Mutations in a minibinder for a DUF3828 domain-containing protein

The target is a DUF3828 domain-containing protein from Paenibacillus, and the binder is a 67-residue minibinder.

Target sequence: MSNPHAKHNTAIKNILDKFYDAFVREDYQTISGLIDNKNPQMVINVRHWYGEVQKYEILSIQSDGKFEKKAKVRVTSRFNNEERNNIDRISLIKQQDEWFIQSYNSDLDYTLP

Starting binder sequence: SKEERLAQAERFLKALERSVKRAETDHQKAVLEAALQFLKKWLEANPGPASDEMLKRVNDGIKKLRQ

Predicted complex (target, then binder):
Amino acid sequence: MSNPHAKHNTAIKNILDKFYDAFVREDYQTISGLIDNKNPQMVINVRHWYGEVQKYEILSIQSDGKFEKKAKVRVTSRFNNEERNNIDRISLIKQQDEWFIQSYNSDLDYTLP
Amino acid sequence: SKEERLAQAERFLKALERSVKRAETDHQKAVLEAALQFLKKWLEANPGPASDEMLKRVNDGIKKLRQ
Repeated sequence: MSNPHAKHNTAIKNILDKFYDAFVREDYQTISGLIDNKNPQMVINVRHWYGEVQKYEILSIQSDGKFEKKAKVRVTSRFNNEERNNIDRISLIKQQDEWFIQSYNSDLDYTLP
Repeated sequence: SKEERLAQAERFLKALERSVKRAETDHQKAVLEAALQFLKKWLEANPGPASDEMLKRVNDGIKKLRQ
């Protein structure tokens, strides 16, 4: 089966791997360098409401132009022995041969009390 | 439970403090400050002695980023 997007899908997979691995290590310096925009909700959403990332699955990677990609990622995490699943929607942008997370939105519902 | 969320908040704060010390670019600093501001609002909504202590640490982190 031919996949004409195999090379840049590999690059997107690598960025997503770095992103989620950094959350496992609680390395917010690394996370902050992978993000193109200033989105505090993205950092808080993954850390506080996911718990510990157990596994994730990239559901789709879609082109949105030469320099833009969108991804949906299923994430399984555990918080205090409770398993949680959610869908992350990630926008990525390519700048100077590097991909950055442009925006990140999780379907986990959290609000300030 | 509130106990569990406070423990999670402190774990997050501890990691943010480490990351603030290592921040290099204005972009990194802006992202880290935004995370600290969100945590600040959460702590203010969940008052108590632990939250009061963490708020002092959050404000210190924000000051460091603005230097």

Every structure and every effect on binding described here was computed, not measured.

The first variant changed the starting design, which was the first incumbent, at two places on the binder's second helix: H to A at position 27 and A to S at position 35. H27 had hydrogen-bonded through its side chain to the backbone of the target's I35 and lain against D36 and N37, while A35 had only grazed V43. The pair is expected to reduce affinity, so the starting design remained the incumbent. The variant gave no reliable pose, so its new contacts are unknown. One likely factor is that alanine cannot make histidine's side-chain hydrogen bond, though the two mutations were not separated.

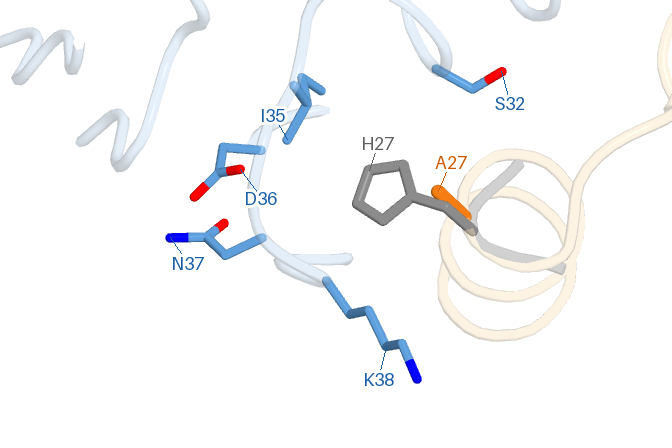
H27A laid onto the earlier design's pose, with the old side chain in gray, the new one in orange and target residues S32, I35, D36, N37 and K38 in blue. In every panel, a dashed line is a polar contact in that particular model; the text goes by what most predictions agree on, which may be fewer bonds.

The next variant carried R to Y at position 11 and F to N at position 12, neighbors on the binder's first helix. R11 had formed a salt bridge with the target's E26, although it also sat near the like-charged R47. F12 had packed against Y28, I44, R47 and H48. This variant too is expected to reduce affinity, and it was set aside. Its pose was unreliable, but the chemistry offers a reason: tyrosine has no positive charge to pair with E26, and asparagine is a polar replacement for a greasy side chain. Either mutation could be to blame.

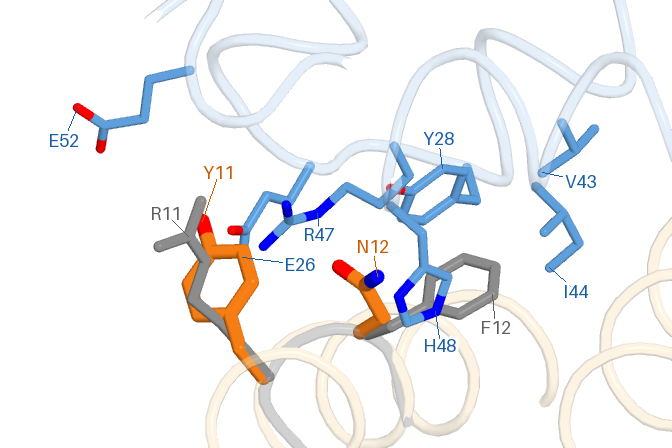
R11Y and F12N laid onto the earlier design's pose, near target residues E26, Y28, V43, I44, R47, H48 and E52.

Position 12 came up again, this time as F to L, together with K to E at position 41 on the second helix. F12 still had the contacts just described, and K41 had no steady contact with the target. The variant is expected to enhance affinity strongly, and it became the new incumbent. L12 packed against the target's Y28, N45 and H48, while E41 touched nothing steadily. Nearby, A9 now met W49, R11 met H48, and Q28 hydrogen-bonded to the backbone of Q29. Leucine perhaps kept the greasy contact in a smaller shape that let its neighbors settle closer, but the share owed to K41E is unknown.

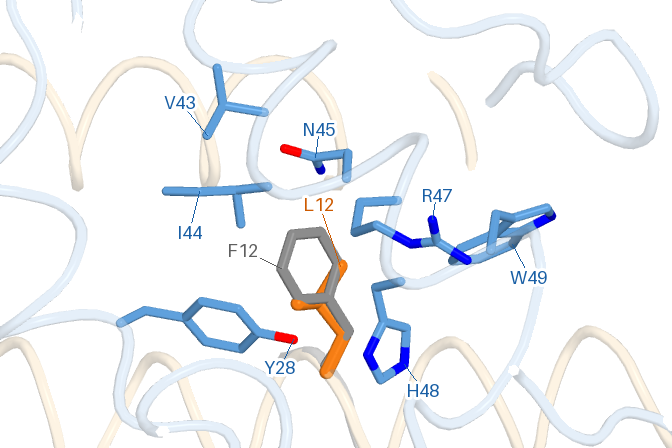
F12L beside target residues Y28, V43, I44, N45, R47, H48 and W49.

Next came R to L at position 22, near the end of the first helix, and A to G at position 34 on the second. In the incumbent, R22 paired with the target's D27 in a salt bridge and hydrogen-bonded to Q29 through both its side chain and its backbone. A34 packed against P40. The variant is expected to reduce affinity strongly, so the incumbent held. L22 still lay against Q29 but made neither the salt bridge nor the hydrogen bonds, and G34 lost P40, merely brushing N45. An uncharged leucine cannot pair with D27, which probably mattered, though the glycine may have added to the loss.

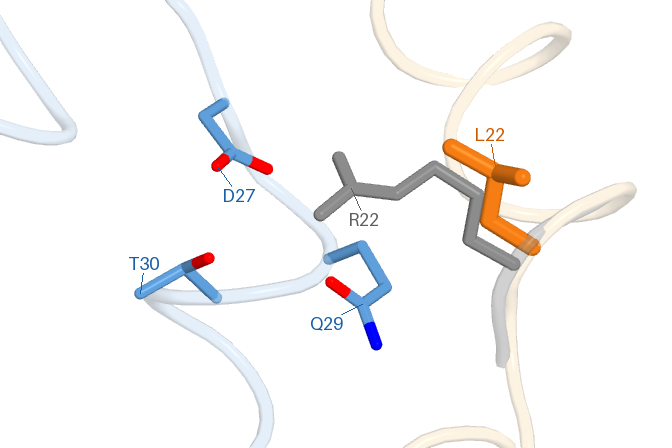
R22L beside target residues D27, Q29 and T30.

Two greasy residues on the second helix were then changed: L to I at position 32 and F to L at position 38. L32 had packed against the target's Y28 and S32, and F38 against Q41 and N45. Affinity is expected to fall strongly, and neither mutation was kept. L38 held on to both of its predecessor's neighbors, but I32 lost Y28 and only skimmed S32. R22 also lost its hydrogen bonds to Q29. Isoleucine is as greasy as leucine but branches at a different point, so shape may be the issue at position 32.

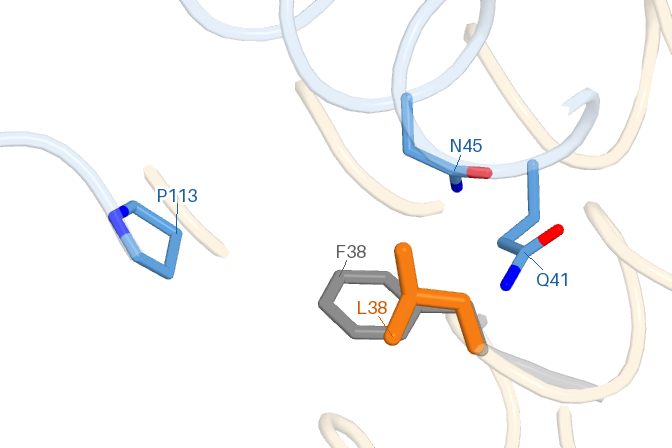
F38L beside target residues Q41, N45 and P113.

L to I at position 32 was tried again, now with E to D at position 24 in the loop between the helices. E24 had made only slight contact with the target's Q29, and L32 was as before. The result is again expected to be a strong reduction in affinity, leaving the incumbent in place. D24 behaved like E24, whereas I32 had no steady contact at all. S19 lost its hydrogen bond to the backbone of Y28, and R22 lost its salt bridge with D27. With L32I common to both variants, shape at position 32 becomes a stronger suspect, though not a proven one.

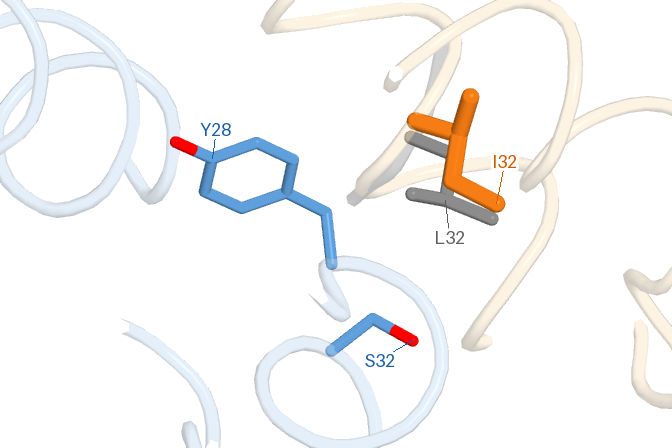
L32I beside target residues Y28 and S32.

The following variant paired A to I at position 15, on the first helix, with Q to Y at position 28, on the second. A15 had packed against the target's Y28. The binder's Q28 had hydrogen-bonded to the backbone of Q29 and rested on S32 and G33. This variant is expected to reduce affinity strongly, and the incumbent was retained. No reliable pose came out of it. Both new side chains are much larger than the ones they replaced, so crowding is a reasonable guess, but the two effects cannot be told apart.

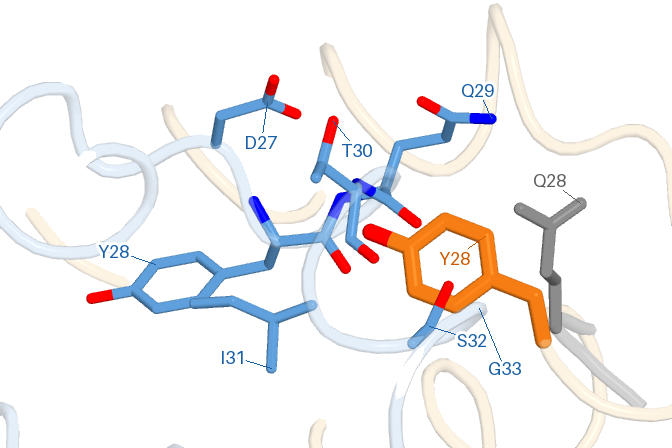
Q28Y laid onto the earlier design's pose, near target residues D27, Y28, Q29, T30, I31, S32 and G33.

E to R at position 4, near the start of the first helix, was combined with L to Y at position 32. E4 had hydrogen-bonded to the target's N80, and L32 had its usual packing against Y28 and S32. Predicted affinity dropped strongly, so both residues stayed as they were. The pose could not be trusted. Tyrosine is bulkier than leucine and carries a polar hydroxyl, which may not suit position 32, but reversing the charge at position 4 could also have contributed.

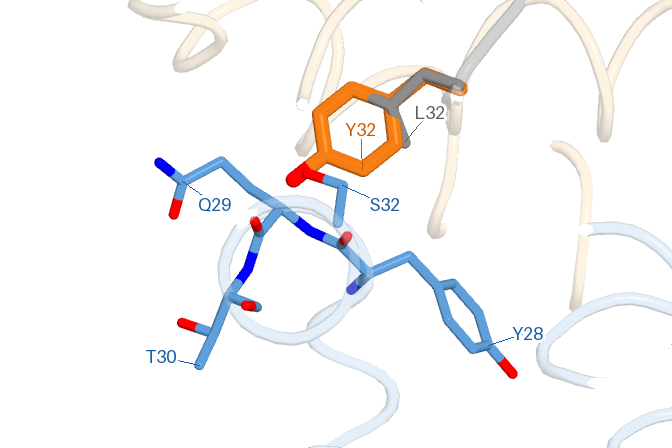
L32Y laid onto the earlier design's pose, near target residues Y28, Q29, T30 and S32.

Q to M at position 8 and K in place of R at position 22 came next, both on the first helix. Q8 had packed against the target's F79 and hydrogen-bonded through its backbone to H48. R22 had its salt bridge with D27 and its hydrogen bonds to Q29. The variant is expected to reduce affinity strongly, and the incumbent went forward unchanged. M8 kept its old contacts and added packing on H48 and W49. K22 kept the backbone hydrogen bond to Q29 but lost the side-chain one and the salt bridge. Lysine has the same charge, but a single amine offers fewer hydrogen bonds than arginine's head group, a plausible reason for the loss.

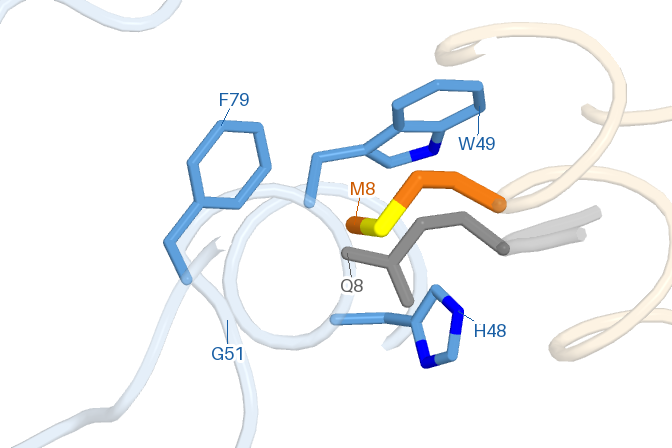
Q8M beside target residues H48, W49, G51 and F79.

Then R became S at position 5 on the first helix, and H became M at position 27 on the second. R5 had made only slight contact with the target's W49, while H27 had hydrogen-bonded to the backbone of I35. Affinity is expected to fall strongly, and the incumbent stood. There was no dependable pose to inspect. Methionine, like alanine earlier, cannot replace histidine's side-chain hydrogen bond, which may explain part of the loss.

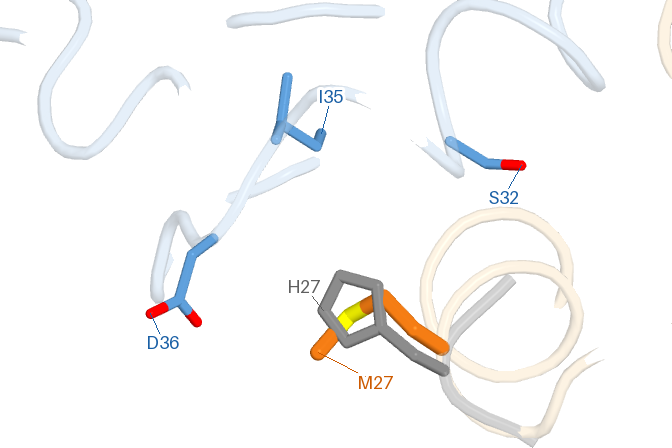
H27M laid onto the earlier design's pose, near target residues S32, I35 and D36.

A to T at position 9 and A to L at position 34 followed. A9, on the first helix, had packed against the target's W49, and A34, on the second, against P40. The variant is expected to reduce affinity, if less severely than the one before, and it was not carried forward. L34 still packed against P40, but T9 had no steady contact, and R22 lost its side-chain hydrogen bond to Q29. Threonine's extra bulk and polarity may have spoiled the fit against W49, though leucine's part is unclear.

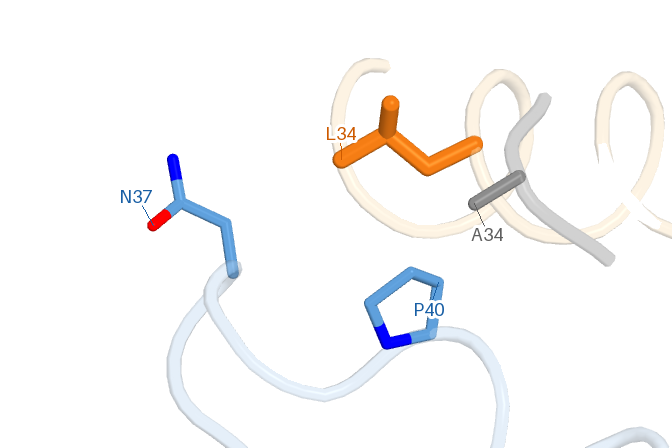
A34L beside target residues N37 and P40.

Position 12 was revisited with L to Y, alongside S to T at position 19, both on the first helix. L12 had packed against the target's Y28, N45 and H48. S19 had hydrogen-bonded to the backbone of Y28 and Q29. A strong loss of affinity is expected, so the incumbent kept L12 and S19. The pose was unreliable. Each new side chain is larger than the old one, and crowding at either position would fit the result.

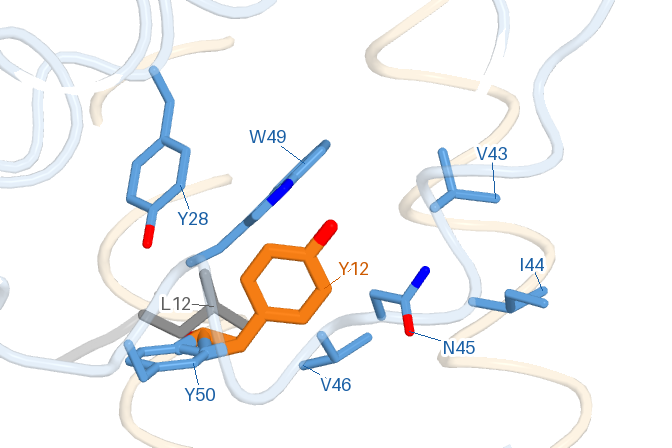
L12Y beside target residues Y28, V43, I44, N45, V46, W49 and Y50.

The next variant carried R to Y at position 5 and L to Q at position 39. R5 had only brushed the target's W49, and L39, on the second helix, had only brushed N45 and W49. This one is expected to enhance affinity, and it became the new incumbent. Y5 packed against both W49 and P113, while Q39 kept the same light contacts as L39. An aromatic ring is a natural partner for tryptophan and proline, so Y5 is the likelier source of the gain, although Q39 was never tested alone.

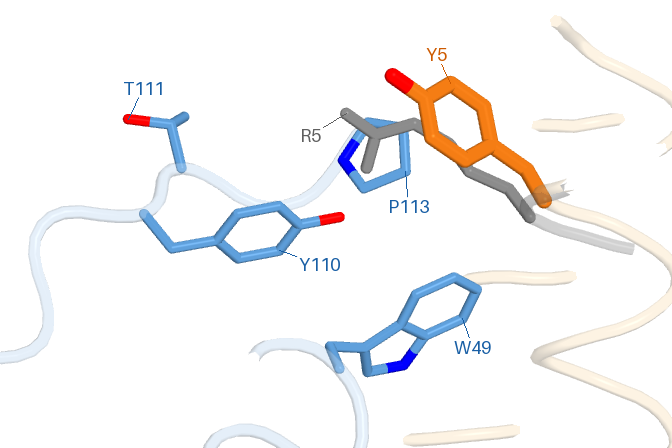
R5Y beside target residues W49, Y110, T111 and P113.

From this incumbent, L was changed to T at position 12 and H to K at position 27. L12 packed against the target's Y28, N45 and H48, and H27 hydrogen-bonded to the backbone of S32 and I35. The variant is expected to reduce affinity strongly, and the incumbent was unchanged. Its pose could not be relied on. Threonine is smaller and more polar than leucine, so it probably fills the greasy contact less well, but lysine at position 27 may also have done harm.

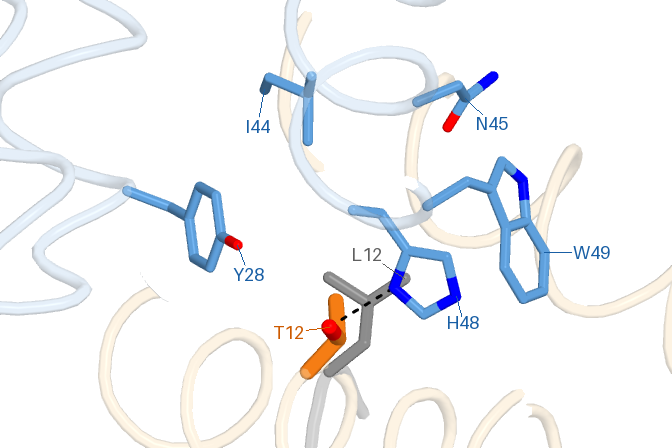
L12T beside target residues Y28, I44, N45, H48 and W49.

R to E at position 18, on the first helix, was joined with V to H at position 31, on the second. R18 had lightly touched the target's R25 and E26, and V31 had packed against S32, I35 and P40. Affinity is expected to drop strongly, and both mutations were dropped. E18 had no steady contact. H31 gained a side-chain hydrogen bond to the backbone of D36 but lost P40. Trading a greasy side chain for a polar one may have cost more than the new bond returned, though R18E remains a possible cause.

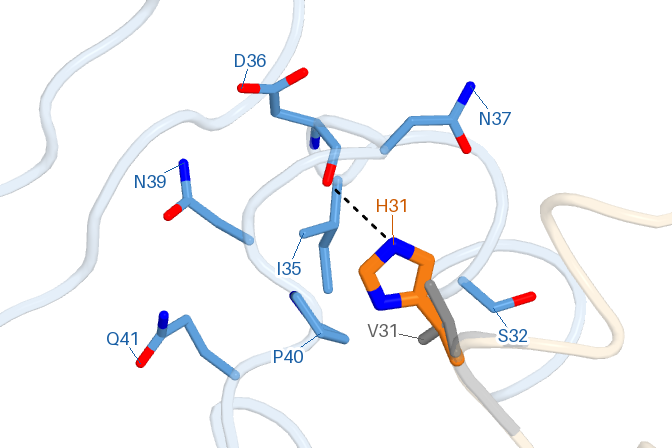
V31H beside target residues S32, I35, D36, N37, N39, P40 and Q41.

Y to F at position 5 was then paired with A to L at position 15. Y5 had packed against the target's W49 and P113, and A15 against Y28. The variant is expected to reduce affinity strongly, so the incumbent remained. F5 held both of tyrosine's contacts, so they do not explain the drop. L15 reached E26 as well as Y28, but R11 lost its packing on E26, L16 lost Y28, and S19 lost a hydrogen bond to the backbone of Y28. The larger leucine may have pushed these neighbors out of place.

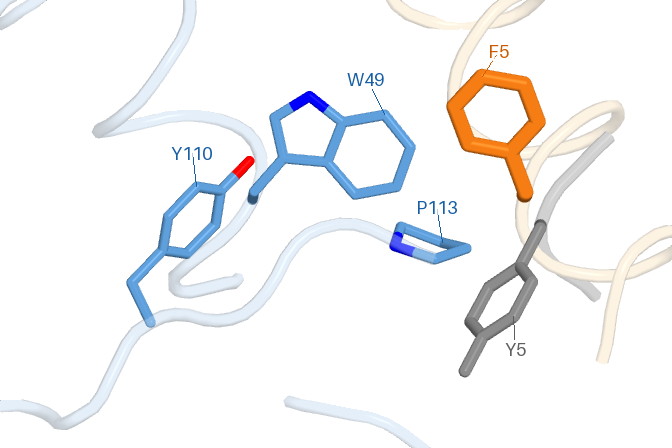
Y5F beside target residues W49, Y110 and P113.

Another variant put the starting residues back at two positions of the first helix: Y to R at position 5 and L to F at position 12. Y5 had its packing on the target's W49 and P113, and L12 on Y28, N45 and H48. Affinity is again expected to fall strongly, and the incumbent kept Y5 and L12. R5 merely grazed W49. F12 kept leucine's contacts and added I44, so more contact did not mean a better prediction. The loss of aromatic packing at position 5 is one likely cause.

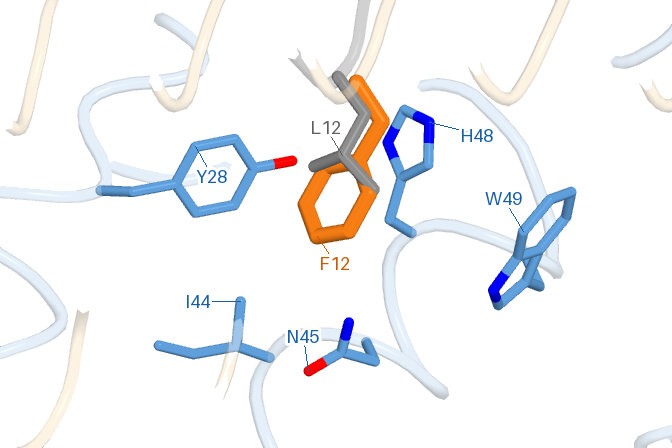
L12F beside target residues Y28, I44, N45, H48 and W49.

On the second helix, L to M at position 32 was tried with Q to S at position 39. L32 had packed against the target's Y28 and S32, and Q39 had lightly touched N45 and W49. A strong reduction in affinity is expected, and the incumbent stayed put. S39 gained a hydrogen bond to N45, but M32 lost Y28 and only skimmed S32, and Q8 lost its contacts with H48 and W49. Methionine's longer, more flexible chain may fit less snugly than leucine.

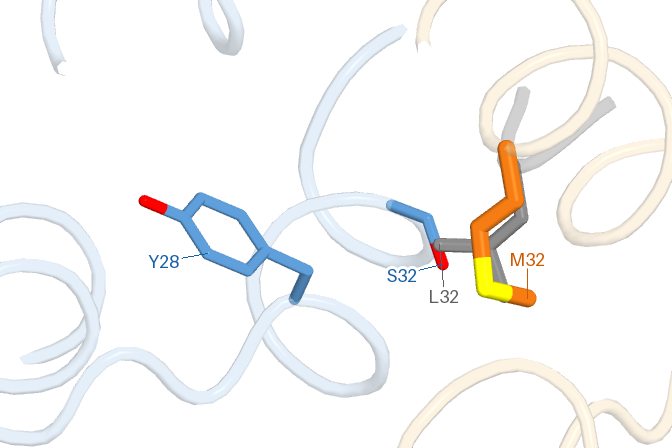
L32M beside target residues Y28 and S32.

The last variant joined Q to A at position 28 with L to S at position 32. The binder's Q28 had hydrogen-bonded to the backbone of the target's Q29 and packed against S32 and G33, while L32 had packed against Y28 and S32. It is expected to reduce affinity strongly, and it did not displace the incumbent. No reliable pose was obtained. Alanine cannot make glutamine's side-chain hydrogen bond, and serine is small and polar where leucine was greasy, so both changes plausibly weakened the interface.

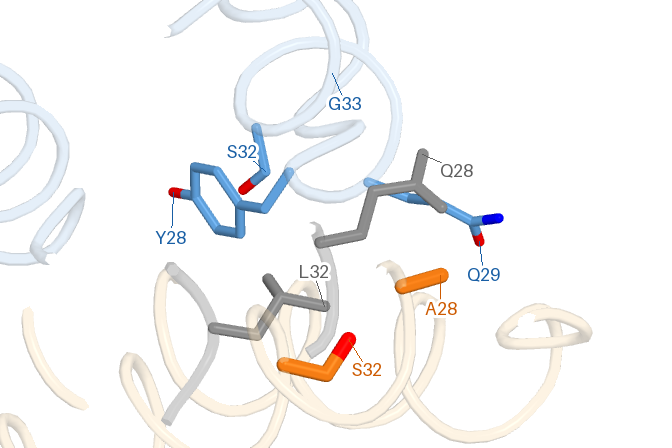
Q28A and L32S laid onto the earlier design's pose, near target residues Y28, Q29, S32 and G33.

The best design overall was therefore the incumbent that carried Y5 and L12, along with Q39 and E41. It is expected to bind far more strongly than the starting design.

Final binder sequence: SKEEYLAQAERLLKALERSVKRAETDHQKAVLEAALQFQKEWLEANPGPASDEMLKRVNDGIKKLRQ

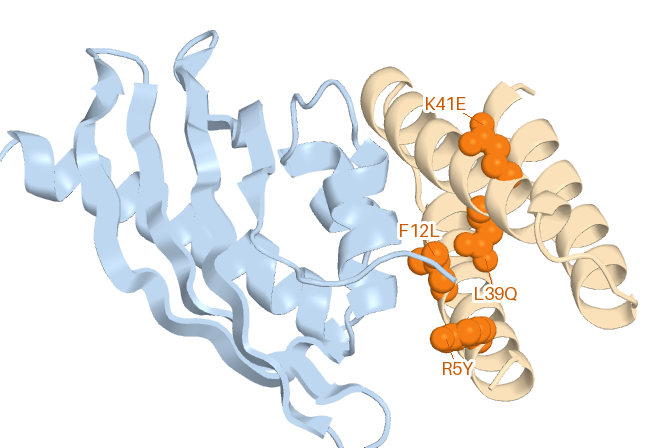
The whole final complex, with the target in pale blue, the binder in pale orange and the side chains that differ from the start shown as orange spheres.

For this target, the predictions favor a greasy first helix with charged and polar residues around it. Position 12 should be leucine, facing the target's Y28, N45 and H48; asparagine, threonine, tyrosine and phenylalanine all fared worse there, though always alongside another mutation. Position 5 seems to want tyrosine against W49 and P113, while the case against phenylalanine is clouded by A15L. Position 32 calls for leucine, since isoleucine, methionine, tyrosine and serine all appeared in losing variants. Position 15 is best left as alanine beside Y28, as both larger replacements came with strong losses.

Among the polar positions, the predictions favor arginine at position 22, for D27 and Q29, and histidine at position 27, for the backbone of S32 and I35. Glutamine at position 28 and serine at position 19 also appear worth keeping for their hydrogen bonds to the target's backbone, and arginine at position 11 for its pairing with the acidic E26 and E52. What to avoid is extra bulk beside Y28, polar side chains in the greasy contacts, and the loss of charge opposite D27 or E26. Because every variant carried two mutations, these remain leanings to be tested one change at a time.